Q: The target is a DNA methyltransferase from Actinomycetota: MRDPSVRDERVLAVVSLVPPGNLVSYGDIAELLGECGFSCTARQVARALSEFGSSVPWWRVVQSGGTLAEQVLARARESLAAEGVVTDGRRVDLKGRRWHPDLDEVRAALAGSGLL

The starting antibody Fv, numbered sequentially along its heavy (HC) and light (LC) chains, is: VH: EVQLVESGGGLVQPGGSLRLSCAASGFTFSDYFMNWVRQAPGKGLEWVGEILNKKYDYTTHYAESVKGRFTISRDDSKNSLYLQMNSLKTEDTAVYYCARGYEDGDDPESRESGFEPWGQGTTVTVSS VL: DIVMTQTPLSLSVTPGQPASISCKSSQSLNLISFGPQLNWVLQKPGQSPQRLIYEASNRSSGVPDRFSGSGSGTDFTLKISRVEAEDVGVYYCMQYEDLVTFGQGTKLEIK

A: All structures and outcomes here are computed predictions, not measurements.

Q: Is HC E103I likely to make the binder stickier?

A: Yes, it is predicted to be stickier, and becomes the reference. In CDR-H3, HC Glu103 has no steady target contact, while isoleucine grazes target Arg43. HC Ser110 and LC Leu31 also gain contacts with that arginine, while some LC contacts elsewhere are lost, so the benefit may be indirect.

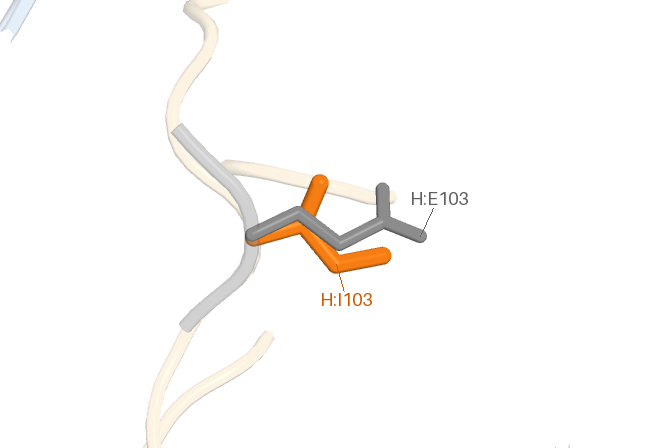
HC E103I is shown with the old side chain gray, overlaid on the new pose, and the new one orange; target residues, blue in other close-ups, are too distant to draw. These views use one predicted model apiece and draw its polar contacts as dashes; the description keeps to bonds found in a majority of the models.

Q: How does LC I32V compare with the reference in affinity?

A: Its predicted affinity falls short. In CDR-L1, LC Ile32 nestles among target Tyr26, Ala46, Ser50, Trp58 and Val72. Valine keeps only the Ser50 contacts, and the pose shifts. It seems too small for this largely hydrophobic pocket.

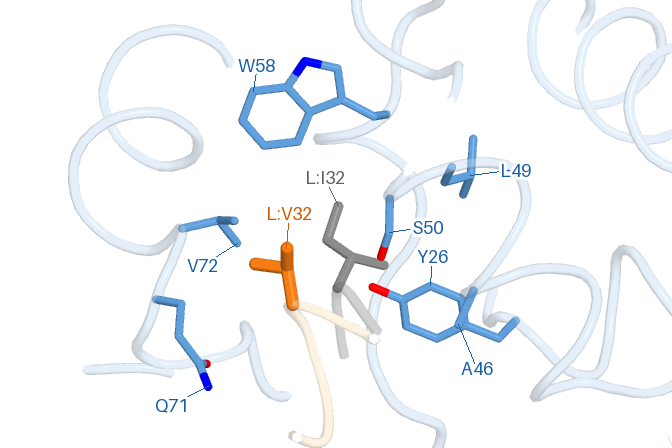
LC I32V is shown with target Tyr26, Ala46, Ser50, Trp58 and Val72.

Q: Would you expect LC E97L to help engage the target?

A: Yes, it is expected to help, and is carried forward. In CDR-L3, LC Glu97 only brushes target Arg47, whereas leucine rests against it. Covering the arginine's aliphatic stretch may be worth more than a loosely placed opposite charge.

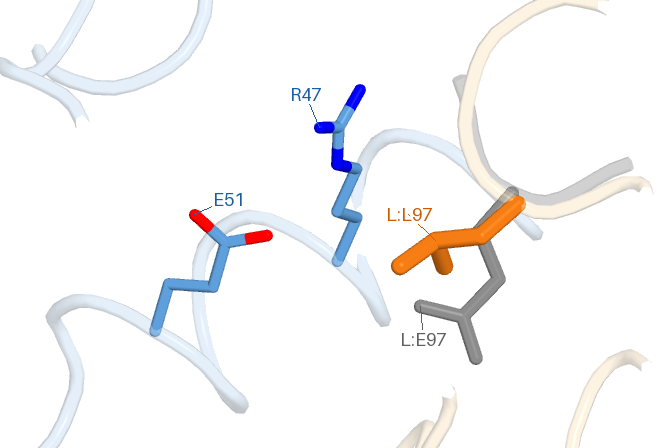
LC E97L is shown with target Arg47 and Glu51.

Q: Is HC G105E likely to make the binder stickier?

A: No, it is predicted to be less sticky. This CDR-H3 position trades a glancing contact with target Ala42 for one with Arg43, which does not explain the decline. The loop may need glycine's backbone freedom.

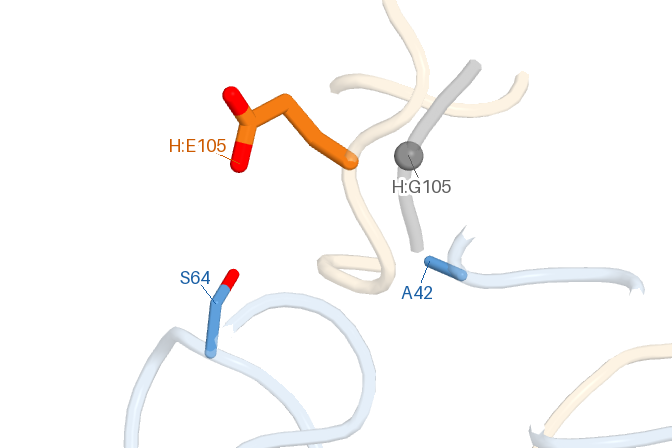
HC G105E is shown with target Ala42 and Ser64.

Q: How does the affinity of LC I32L compare?

A: It is predicted to fall short of the reference. Leucine still meets target Leu49, Ser50 and Val72 and reaches Trp58, but leaves Tyr26 and Ala46. The two side chains are the same size, so their branching probably matters.

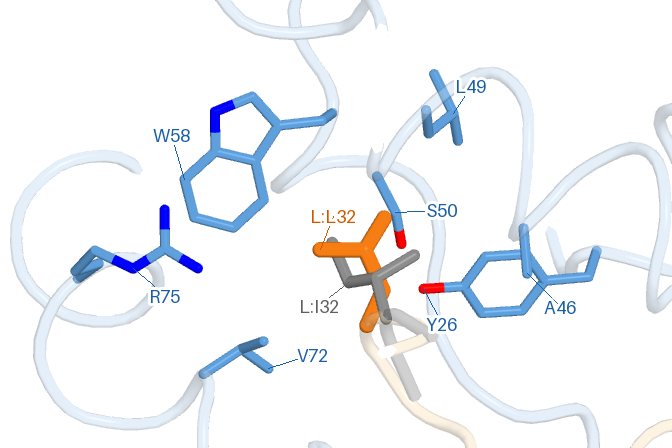
LC I32L is shown with target Tyr26, Ala46, Leu49 and Trp58.

Q: Should LC S33Q help engagement?

A: No, it is expected to hinder it. In CDR-L1, LC Ser33 lies against target Tyr26 and makes a backbone hydrogen bond to Gln63. Glutamine keeps both, touches target Leu68 and Val72, and hydrogen-bonds to the Val61 and Ala69 backbones. Fitting a long polar side chain here may cost more than these contacts repay.

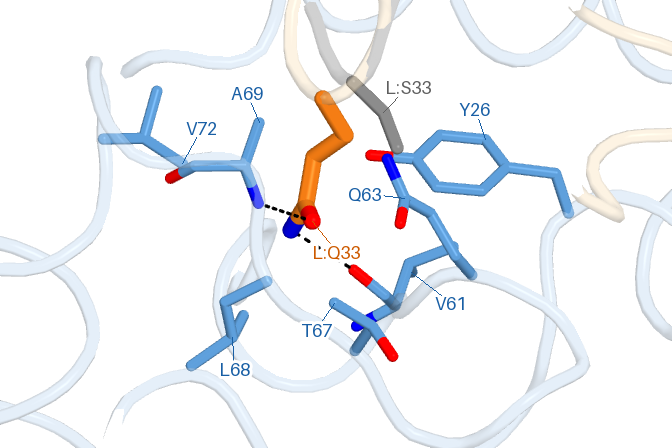
LC S33Q is shown with target Tyr26, Val61, Gln63, Leu68 and Ala69.

Q: Is LC L97Y likely to make the binder stickier?

A: Yes, this design is predicted to be stickier and becomes the reference. Like leucine, tyrosine leans on target Arg47, but it also contacts and hydrogen-bonds to Glu51. A ring tipped with a hydroxyl seems to suit these neighbors on the helix. HC Asp104 also gains a hydrogen bond to the backbone of target Arg43.

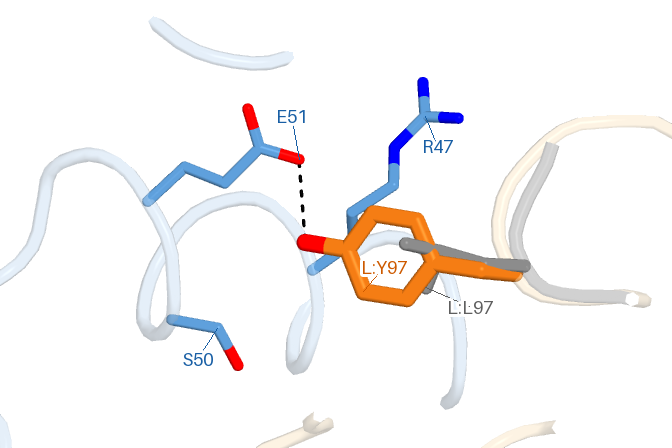
LC L97Y is shown with target Arg47, Ser50 and Glu51.

Q: Where does HC D104W stand in affinity?

A: Its predicted affinity falls far short of the reference. In CDR-H3, HC Asp104 sits against target Thr41 and Ala42 and hydrogen-bonds to the Ala42 and Arg43 backbones. These begin a helix, where exposed amides suit a carboxylate. Tryptophan reaches target Gly27 and Ala30 and bonds to Ala42 through its backbone, but probably cannot replace that helix cap.

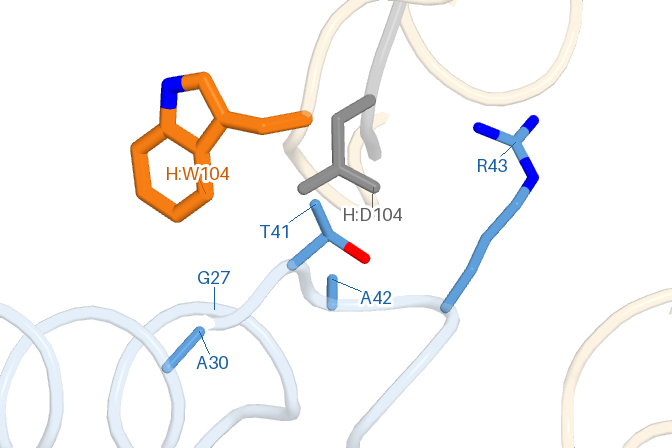
HC D104W is shown with target Gly27, Ala30, Thr41, Ala42 and Arg43.

Q: Would you expect LC N30H to help engagement?

A: No, modelled engagement seems unaffected, so the reference stays. In CDR-L1, LC Asn30 skims target Ser50, while histidine settles against Gln71. Meanwhile, LC Phe34 loses its backbone hydrogen bond to that glutamine, so gains and losses may cancel.

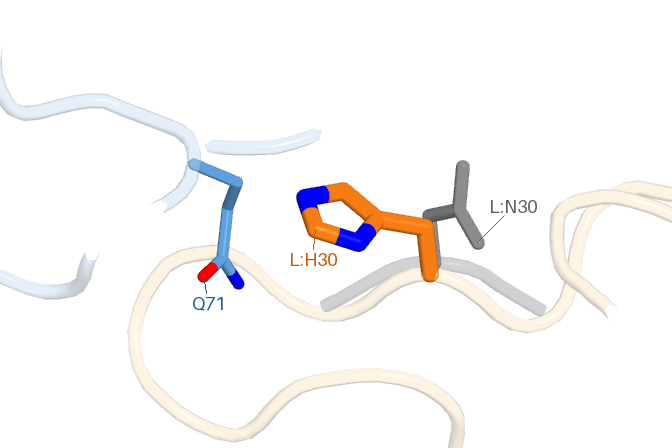
LC N30H is shown with target Gln71.

Q: Is LC I32F likely to make the binder stickier?

A: No, it is predicted to be less sticky. Phenylalanine gains target Leu49 and Trp58 but, like leucine, gives up Tyr26 and Ala46. HC Asp104 also loses its bond to the backbone of target Arg43. Extra bulk apparently cannot substitute for isoleucine's shape.

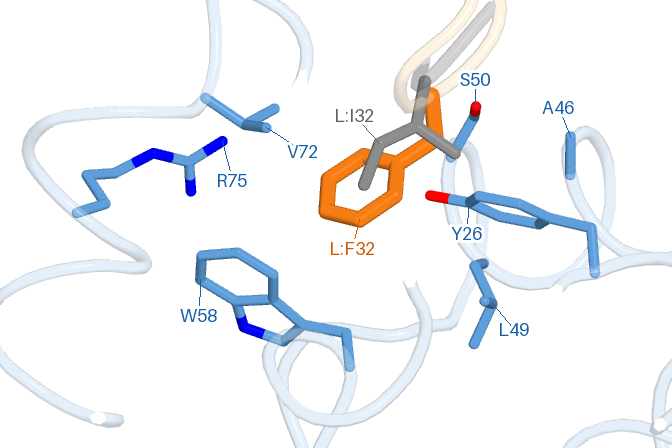
LC I32F is shown with target Tyr26, Ala46, Leu49 and Trp58.

Q: How does HC D104N compare in affinity?

A: It is predicted to fall short of the reference. Asparagine still touches target Thr41 and bonds to the Ala42 backbone, but loses the bond to Arg43. Since the shape hardly changes, this suggests that the carboxylate matters, consistent with the tryptophan result.

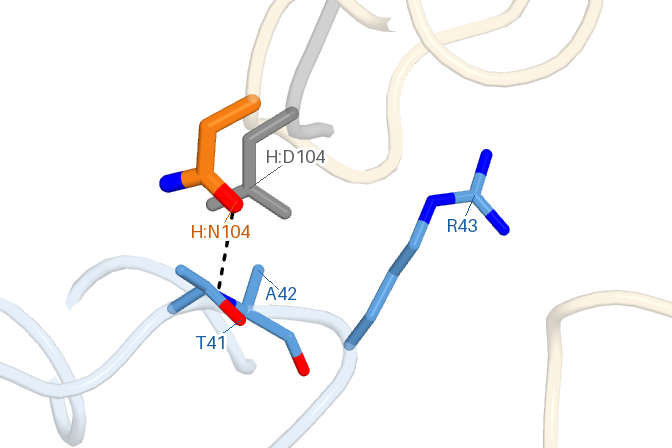
HC D104N is shown with target Thr41, Ala42 and Arg43.

Q: Would you expect LC S33G to help engage the target?

A: Yes, it is expected to help, and joins the reference. Serine's side-chain contacts with target Tyr26 give way to a backbone hydrogen bond, and the bond to Gln63 remains. Neighboring LC Ile32 exchanges target Tyr26 for Trp58. Taken with the glutamine result, this suggests a spot best served by backbone alone.

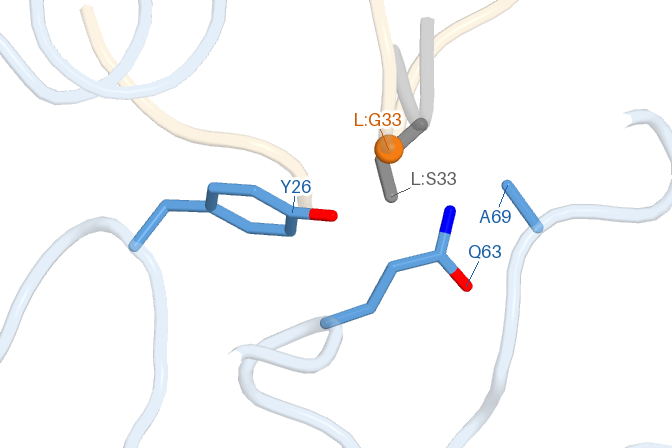
LC S33G is shown with target Tyr26, Gln63 and Ala69.

Q: Is LC F34Y likely to make the binder stickier?

A: No, predicted binding is about the same, so phenylalanine stays. Either ring at this CDR-L1 position lies against target Arg43 and Ala46. The hydroxyl finds no target partner, and a backbone hydrogen bond to target Gln71 disappears without evident cost.

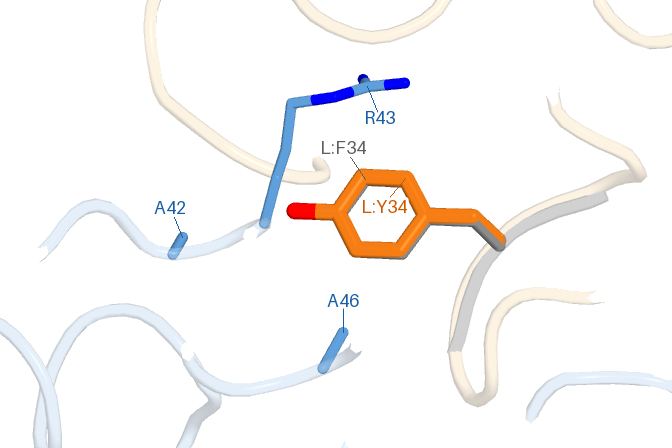
LC F34Y is shown with target Ala42, Arg43 and Ala46.

Q: How does the affinity of HC F33M compare?

A: Its predicted affinity closely matches the reference, which is kept. In CDR-H1, HC Phe33 only grazes target Thr41, and methionine makes no lasting contact, so there seems little to lose.

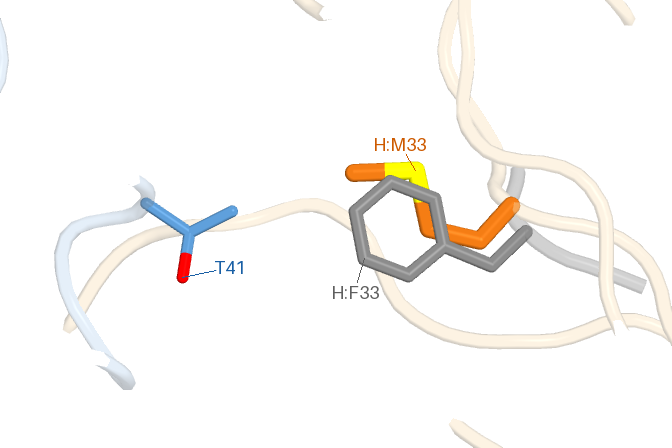
HC F33M is shown with target Thr41.

Q: Should HC Y56F help engagement?

A: No, modelled engagement seems unaffected, and tyrosine stays. Both rings at this CDR-H2 position cover Cys40 and Thr41 in a target loop, suggesting that the hydroxyl is dispensable.

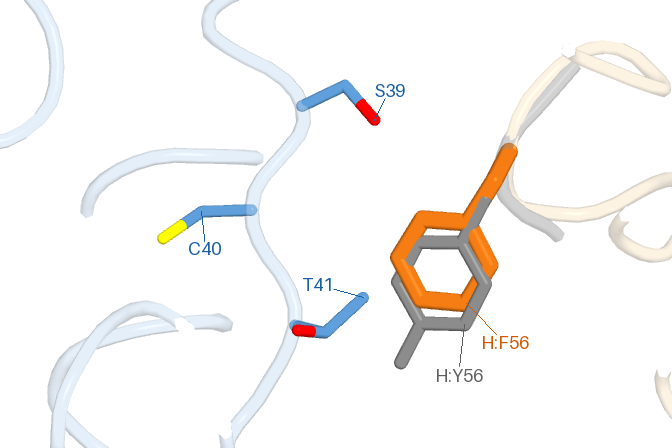
HC Y56F is shown with target Ser39, Cys40 and Thr41.

Q: Which design ranks highest overall?

A: The one with the mutations HC E103I, LC S33G and LC E97Y. It is predicted to bind far better than the start, with a confidently modelled interface. Its sequence is: VH: EVQLVESGGGLVQPGGSLRLSCAASGFTFSDYFMNWVRQAPGKGLEWVGEILNKKYDYTTHYAESVKGRFTISRDDSKNSLYLQMNSLKTEDTAVYYCARGYIDGDDPESRESGFEPWGQGTTVTVSS VL: DIVMTQTPLSLSVTPGQPASISCKSSQSLNLIGFGPQLNWVLQKPGQSPQRLIYEASNRSSGVPDRFSGSGSGTDFTLKISRVEAEDVGVYYCMQYYDLVTFGQGTKLEIK

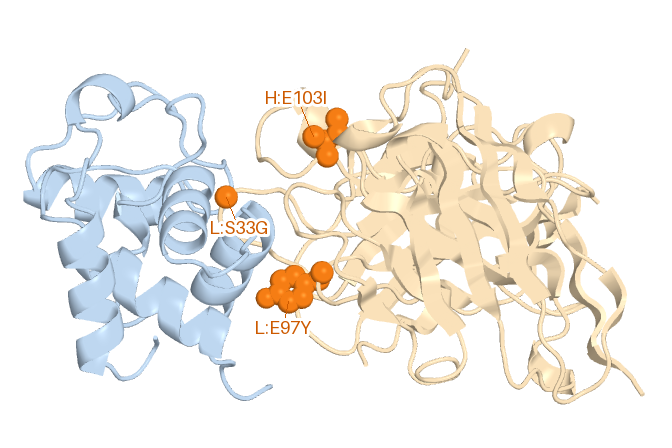
The whole final complex shows the target in pale blue and the binder in pale orange, with side chains that differ from the start as orange spheres.

Q: What does this target want from a binder?

A: The predictions favor a close fit around the target helix that carries Ala42 through Glu51. HC Asp104 offers a carboxylate to its start, LC Phe34 lays a ring against target Arg43 and Ala46, and LC Tyr97 spans target Arg47 and Glu51. LC Ile32 fills the adjoining hydrophobic pocket, while LC Gly33 bonds through its backbone to target Tyr26 and Gln63.

Around that core, isoleucine is favored over glutamate at HC 103, and either ring tested serves at HC 56. LC Asp98 forms a salt bridge with target Arg47 and HC Asp106 hydrogen-bonds to target Ser64, though no mutation tests them.

The predictions argue against shrinking, rebranching or enlarging LC Ile32, removing the carboxylate of HC Asp104, or placing long polar side chains at LC 33 or HC 105. At these positions, fit appears to matter more than added contacts.